Minibinder against a PhiE125 gp8 family phage protein, one variant at a time

The target is a PhiE125 gp8 family phage protein from Sphingomonas.
Target sequence: MAITIRATAPLDAGAVLPDALVAQQLRRDSDDDMALVNSHRLAALRWIEKHVAVSLQRRGWMVRLDGFSAMLRLPVSPVATVDKVTYLDGFGAAIDAAGLWRLSDNLLVPGPAQVWPATLVGPGAVTIEFTAGYVDVRNEAPNLTTSALMMIQHLYDGGNLDALPPAIGMLLDLDRVPVMG
Starting binder: SAFTFEDFLALLAEVSDIAVGFIDFGDEPLVSVTVPKGDDPDDDEWVIYEMAVADLTDDELEYVQEAYRRTYR

A model of the two together, with the target as the first chain:
């Protein structure tokens, strides 16, 4: 099953990781390469959001699924609210699922005495609009902030995102691989 | 319709900007595989594929675990 997800508002990279903090990391005393540094900052933050499955700034997200399941895990955390759930019925008409669902942490489940309705067979039959992300990631998850700064340094030094230093992976290991054998 | 280990291998070979993760979802751990949806680097849009760990052989699971470790080396 394929899940399509996107942010519905752009990431404000400067609010998440201020210029002064980036400049301190890079030991810069000039504005000559601000466009390059800003590009690296955005790339690092987007990479972290993708690979850690987090939203570094509380903002809107939209996910599309092929259908409902008994419990739907929202793929970006931390989830603050679910804002709208829409599905296509068997005729392809868009229906608001208001009153049919409730949010439990990052799980979307049927509400009390409710069951999920039948949907059109095919991709993208369910759309969930939700709000997710840290209010202040520097305070709530400082390892992510440190990782972003190290990634910016790596890019600034001429590296690329497909060859990150191992220390960055160690800082992001809060989602360690479960070991079963 | 279902995402398989063979599909995972194809993505791993074709896509350089791939993220592999594990999700402990109740009794059924999942592998998640995240790739960019389009060619536009300014889009915050991704496709996430999921496959159940229970559907993998021991050898296939080992391969996925090694791919995960390489992402964060």
């Amino acid at each position: 099953m394929a899940i399509t997800i996107r942010a519905t508002a752009p990431l404000d990279a400067g609010a998440v990781l201020p210029d002064a903090l980036v400049a301190q990391q890079l030991r810069r005393d000039s504005d000559d390469d601000m466009a390059l540094v800003n590009s690296h900052r955005l790339a690092a933050l987007r990479w972290i959001e993708k690979h850690v499955a987090v939203s570094l700034q509380r903002r809107g997200w939209m996910v599309r699924l092929d259908g409902f399941s008994a419990m739907l895990r929202l793929p970006v955390s931390p989830v603050a609210t679910v804002d709208k759930v829409t599905y296509l019925d068997g005729f392809g008409a868009a229906i608001d699922a208001a009153g049919l669902w409730r949010l439990s942490d990052n799980l979307l489940v049927p509400g009390p005495a409710q069951v999920w309705p039948a949907t059109l067979v095919g991709p993208g039959a369910v759309t969930i609009e939700f709000t997710a992300g840290y209010v202040d990631v520097r305070n709530e998850a400082p390892n992510l902030t440190t990782s972003a700064l190290m990634m910016i340094q790596h890019l600034y030094d001429g590296g690329n995102l497909d060859a990150l230093p191992p220390a960055i992976g160690m800082l992001l290991d809060l989602d360690r691989v479960p070991v079963m054998g | 319709s279902a995402f398989t280990f063979e599909d995972f291998l194809a993505l791993l070979a074709e896509v350089s900007d791939i993220a592999v993760g594990f999700i402990d979802f109740g009794d059924e751990p999942l592998v998640s595989v995240t790739v960019p949806k389009g060619d536009d680097p300014d889009d915050d849009e991704w496709v996430i594929y999921e496959m159940a760990v229970a559907d993998l052989t021991d050898d296939e699971l080992e391969y996925v675990q090694e791919a995960y470790r390489r992402t964060y080396r």
Both the structures and the binding changes below come from a computational model that scores predicted interfaces; none of it is measured.

The first variant changes Y to F at position 72 of the starting binder, which is the first template. Y72 sits on the binder's second helix, lies against the target's W47 and H51, and its side chain hydrogen-bonds to the backbone of H51. What is modeled here is the loss of one hydroxyl, and it appears to leave predicted binding about unchanged, so the template stays as it is. F72 keeps W47, gives up H51, and settles against the target's L164, I168 and G169. The likely reason is a trade: a polar contact goes, and greasy contacts for the ring replace it.

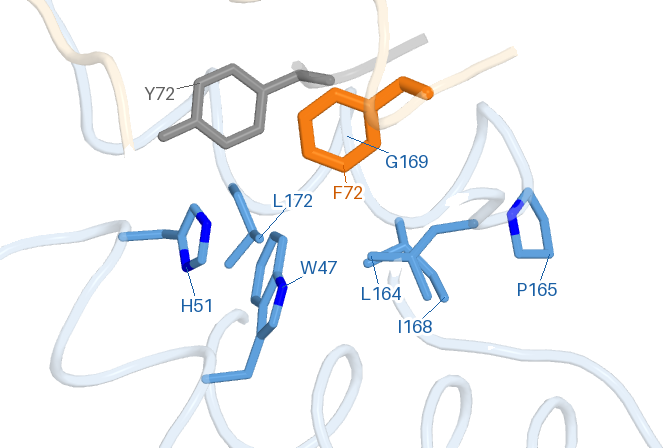
Close-up of Y to F at position 72, old side chain gray and new one orange, with the target's W47, H51, L164 and I168 among the residues in blue. These views use one predicted model apiece and draw its polar contacts as dashes; the text counts only contacts that most of the models share.

The next variant carries two substitutions, P to Y at position 41 and Y to L at position 49. P41 is in a loop, where its backbone hydrogen-bonds to the target's R46. Y49 is on the third strand, against the target's A2. Predicted affinity versus the template: lower, so neither change is kept. Y41 has no lasting contact with the target, while L49 still touches A2. The lost hydrogen bond to R46 may contribute, but the pair doesn't show which substitution does the harm.

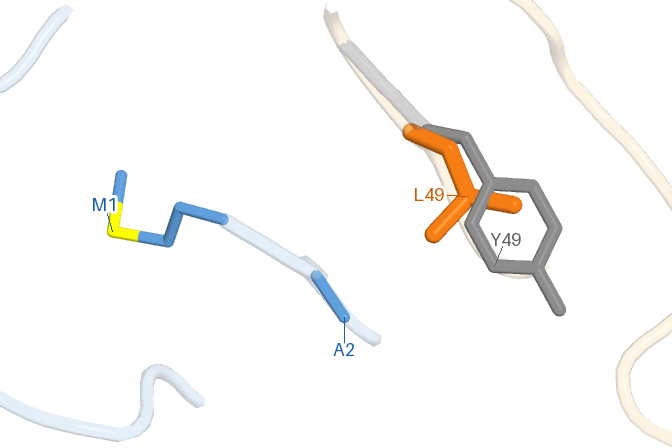
Close-up of Y to L at position 49, with the target's M1 and A2.

Now D to E at position 44, on the third strand. D44 pairs backbone to backbone with the target's A7, and its acid forms salt bridges with the target's R46 and R59. In this binder, the substitution is predicted to boost binding, and E44 joins the template. The pairing with A7 and the salt bridge to R59 remain, while R46 is now only a packing contact and the target's E49, a like charge, is close by. The contacts alone don't explain the gain; they show only that the longer acid still suits this arginine-bearing patch.

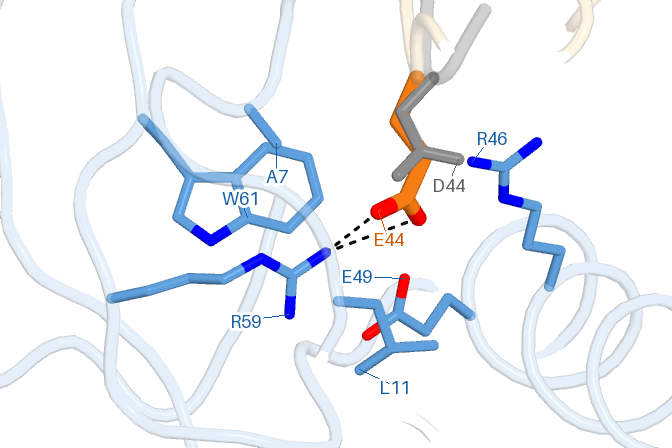
Close-up of D to E at position 44, with the target's A7, R46, E49 and R59 among the residues drawn.

On that template, the next variant combines D to L at position 17 with I to K at position 48. D17 is a loop residue that holds the target's K50 through a salt bridge and a backbone hydrogen bond. I48, mid-strand, pairs with the backbone of I3 and packs against I5 and P75, all on the target. Summary: D to L at position 17 plus I to K at position 48, and predicted binding to the target. Direction: downward. The template is unchanged. L17 loses its hold on K50, while K48 keeps every contact I48 had. Leucine can't replace an acid's attraction to a lysine, and a charged lysine is a poor match for a greasy pocket, so either change could be responsible.

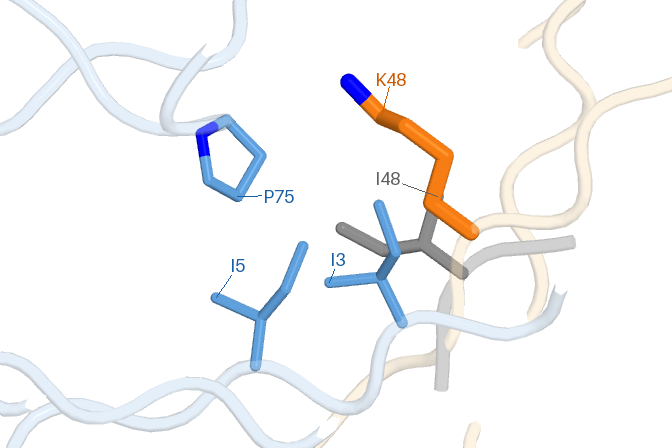
Close-up of I to K at position 48, with the target's I3, I5 and P75.

Position 48 comes up again, this time alone: I to V. The template's I48 has the contacts just described, with I3, I5 and P75. What is modeled is the removal of a single methylene, and it appears to impair predicted binding, so I48 stays. V48 keeps the backbone pairing with I3 and the packing on I5 but no longer reaches P75. The shorter side chain probably fills this greasy spot less well.

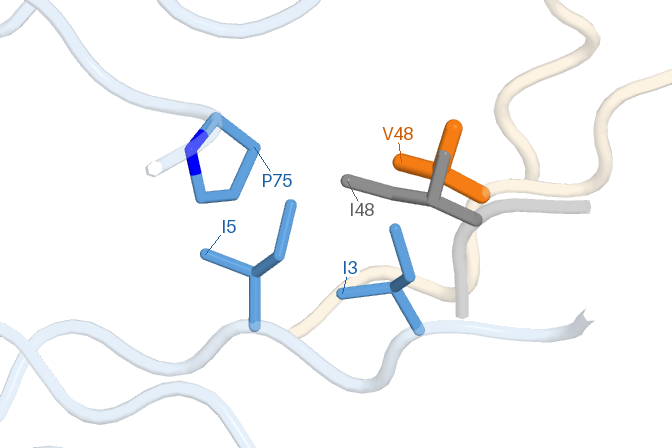
Close-up of I to V at position 48, with the target's I3, I5 and P75.

Next come W to R at position 46 and Q to R at position 65. W46, on the third strand, pairs with the backbone of the target's I5 and spreads over I5, E49, K50 and W61. Q65, on the second helix, rests on the target's V177. Predicted affinity versus the template: much lower, and both changes are dropped. The binder's new R46 keeps the I5 pairing and touches I5 and K50, but loses E49 and W61. R65 leaves V177 and just grazes M180. Swapping a broad aromatic for a positive charge beside the target's K50 is a plausible cause, though the Q65 change can't be cleared.

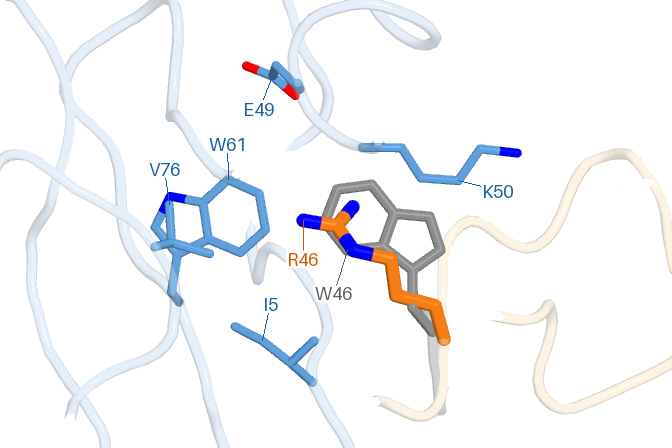
Close-up of W to R at position 46, with the target's I5, E49, K50 and W61 among the residues drawn.

The following variant pairs L to A at position 12 with I to V at position 48. L12 is on the first helix and has no lasting contact with the target; I48 again packs on I5 and P75. In this binder, the pair is predicted to reduce binding, and the template holds. A12 makes no target contact either, and V48 again loses P75. That matches what I to V does by itself, so the result says little about position 12.

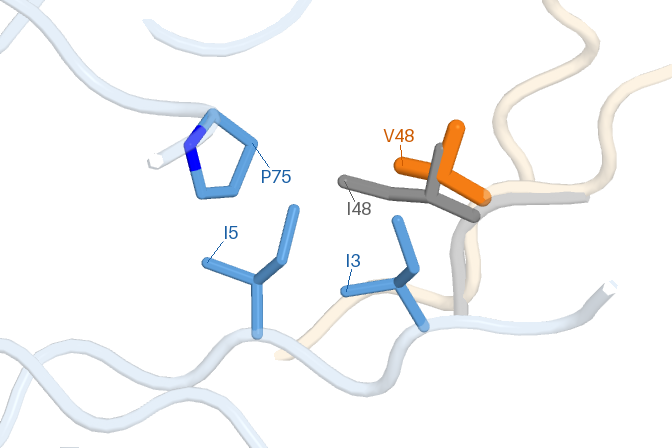
Close-up of I to V at position 48 in the variant that also changes position 12, with the target's I3, I5 and P75.

Then F to E at position 25 and T to H at position 71. F25 is a loop residue lying against the target's L107. T71, on the second helix, only grazes the target's H51. Summary: F to E at position 25 plus T to H at position 71, and predicted binding to the target. Direction: upward, by a large margin. Both substitutions enter the template. E25 now sits against the target's R73, and H71 still only grazes H51. Nearby, the binder's unchanged D27 picks up hydrogen bonds to S69 and the backbone of M71, plus packing on A70. An acid beside an arginine is a sensible match, but the two changes were never separated.

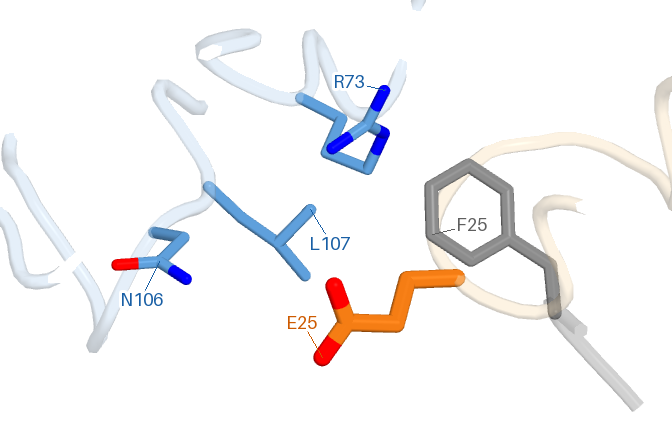
Close-up of F to E at position 25, with the target's R73, N106 and L107.

On the updated template, the next variant has A to Y at position 19 and P to F at position 29. A19, on the first strand, packs on the target's K50 and H51; P29, in a loop, barely reaches M180. What is modeled is two small residues becoming large aromatics, and it appears to impair predicted binding severely. Both are rejected. Y19 adds W47 to its contacts, and E25 gains a salt bridge with R73, yet F29 touches nothing lasting, D17 loses its backbone hydrogen bond to K50, and D27 loses S69. The added bulk may disturb neighboring contacts, but which aromatic is to blame is unclear.

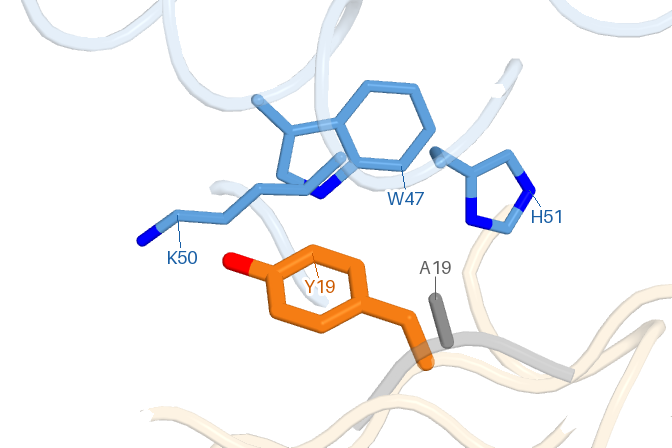
Close-up of A to Y at position 19, with the target's W47, K50 and H51.

Two second-helix substitutions follow, V to I at position 64 and Y to K at position 68. V64 has no lasting target contact. Y68 packs on the target's L174 and V177, and its side chain hydrogen-bonds to the backbone of L174. Predicted affinity versus the template: lower, so both revert. I64 still touches nothing; K68 keeps the hydrogen bond and L174 but loses V177, and D27 loses S69 and A70. A lysine lacks the aromatic surface that tyrosine offers these greasy residues, which is a likely factor.

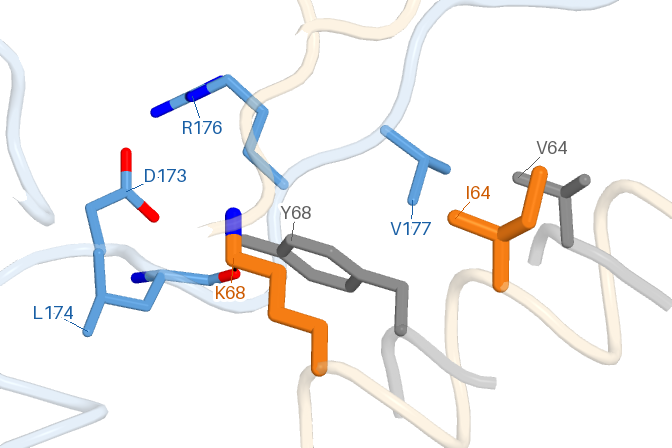
Close-up of Y to K at position 68 and V to I at position 64, with the target's D173, L174, R176 and V177.

Next are P to N at position 36 and I to V at position 48. P36, on the second strand, hardly meets the target's K50; I48 has its usual contacts with I3, I5 and P75. In this binder, the pair is predicted to reduce binding greatly, and the template stands. N36 gains a hydrogen bond to K50, but V48 loses P75 once more and D27 loses its contacts with S69, A70 and M71. The shorter side chain at 48 probably accounts for some of the drop, and the new polar contact doesn't make up for it.

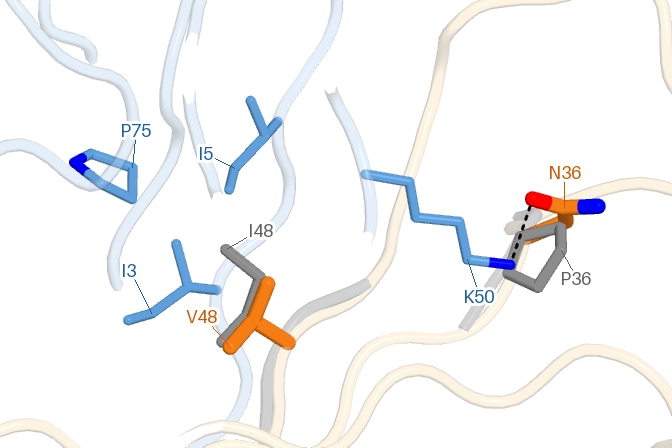
Close-up of I to V at position 48 and P to N at position 36, with the target's I3, I5, K50 and P75.

P to N at position 36 returns, now with R to Q at position 73. P36 is as before, and R73, a loop residue near the binder's C-terminus, just brushes the target's L164. Summary: P to N at position 36 plus R to Q at position 73, and predicted binding to the target. Direction: downward. Neither is kept. N36 again hydrogen-bonds to K50, D17 gains a hydrogen bond to H51, and Q73 has no lasting contact. The contacts don't explain the loss well.

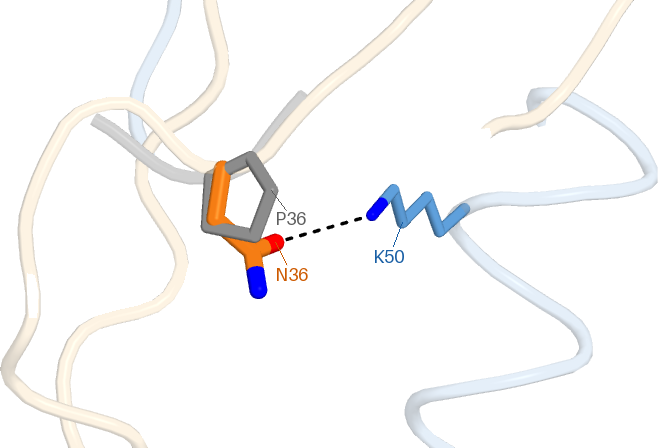
Close-up of P to N at position 36, with the target's K50.

The next pair is Y to F at position 72 and R to Q at position 73. In the current template Y72 packs on the target's W47, H51 and L174 and hydrogen-bonds to H51; R73 still only brushes L164. What is modeled appears to impair predicted binding, and the template stays. F72 loses H51 but gains L164, P166, I168 and G169, and Q73 pairs backbone to backbone with L164. D27, however, loses all its contacts with S69, A70 and M71. Losing polar contacts may outweigh the added greasy ones, with the two substitutions still entangled.

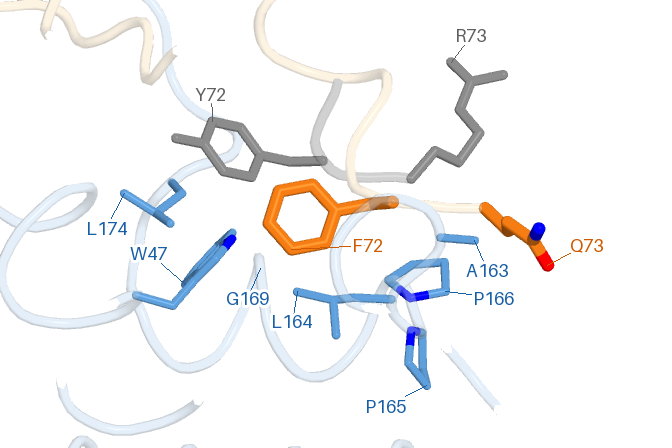
Close-up of Y to F at position 72 and R to Q at position 73, the old binder laid onto the new pose, with the target's W47, L164, P166 and L174 among the residues drawn.

Then Y to R at position 68, again with R to Q at position 73. Y68 packs on L174 and V177 and hydrogen-bonds to the backbone of L174; R73 brushes L164. Predicted affinity versus the template: lower, and both are dropped. R68 hydrogen-bonds to the backbones of L174 and R176 but no longer packs on L174 or V177. Q73 packs on A163 and pairs with the backbone of L164. As with lysine, a charged chain likely replaces the aromatic surface poorly here, although R73 changes too.

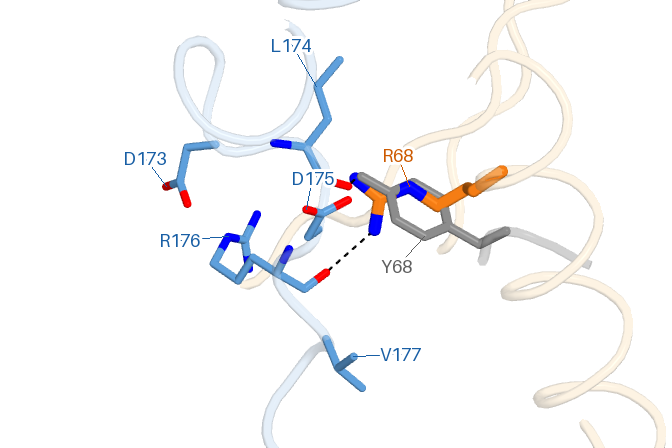
Close-up of Y to R at position 68, with the target's L174, R176 and V177 among the residues drawn.

Next, I to V at position 48 and E to D at position 50. I48 packs on I5 and P75; E50, further along the same strand, pairs with the backbone of the target's M1 and packs on I3. In this binder, the pair is predicted to reduce binding greatly, and neither is kept. V48 loses P75, D50 has no lasting target contact, and D27 loses S69 and A70. Two shortened side chains on one strand plausibly weaken the fit, but the share due to position 50 is unknown.

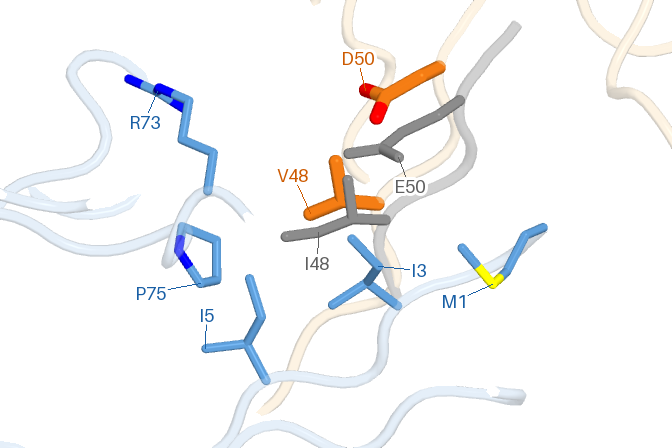
Close-up of I to V at position 48 and E to D at position 50, with the target's M1, I3, I5 and P75 among the residues drawn.

Last, Y to F at position 72 by itself, on the current template. Y72 packs on W47, H51 and L174 and hydrogen-bonds to H51. Summary: Y to F at position 72 and predicted binding to the target. Direction: downward, by a large margin. Y72 stays. F72 gains L164, P166, I168 and G169, and H71 now hydrogen-bonds to H51, but D27 loses S69, A70 and M71. The same substitution was neutral on the starting binder, where D27 had no such contacts to lose, so the hydroxyl's value seems to depend on the surrounding interface.

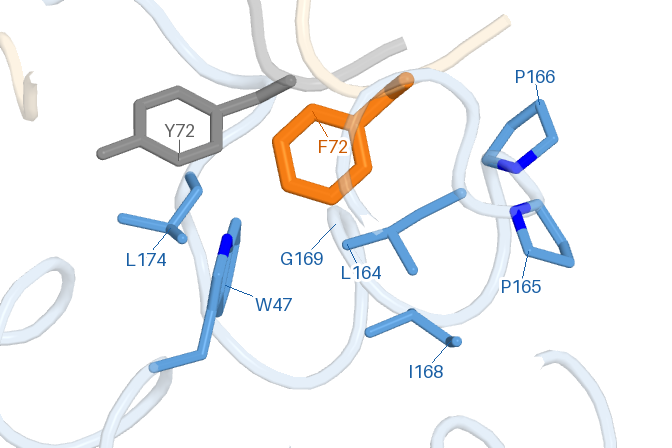
Close-up of Y to F at position 72, the old binder laid onto the new pose, with the target's W47, L164, I168 and L174 among the residues drawn.

The overall best is therefore the starting binder with E44, E25 and H71, predicted to bind far better than the start.
Final binder: SAFTFEDFLALLAEVSDIAVGFIDEGDEPLVSVTVPKGDDPDDEEWVIYEMAVADLTDDELEYVQEAYRRHYR

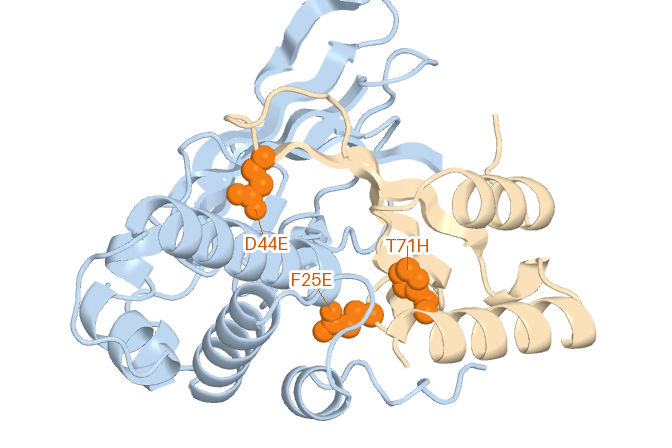
The whole final complex, target pale blue and binder pale orange, with the side chains that differ from the start shown as orange spheres.

So what does this target want from a binder? The predictions favor a third strand that pairs with the target's edge at I3, I5 and A7. Position 48 wants a full-sized greasy side chain: valine loses alone and in every pair, and lysine loses in its one pair. Position 46 favors a broad aromatic over arginine, and position 44 favors an acid near R46 and R59, glutamate over aspartate. On the second helix, keep tyrosine at 68 for L174 and V177, since both charged replacements lose, though always in company. Keep tyrosine at 72 too, at least once E25 and H71 are present. In the loops, an acid at 17 suits K50, and E25 suits R73, with its credit shared with H71. D27 was never changed, but its contacts with S69 to M71 appear with the big gain and shrink in many losing variants, so they look worth protecting. Avoid large aromatics at 19 and 29 together, and be wary of asparagine at 36 and glutamine at 73, which lose in every pair but were never tried alone. A new hydrogen bond or extra packing is no guarantee: several losing variants gain one or the other.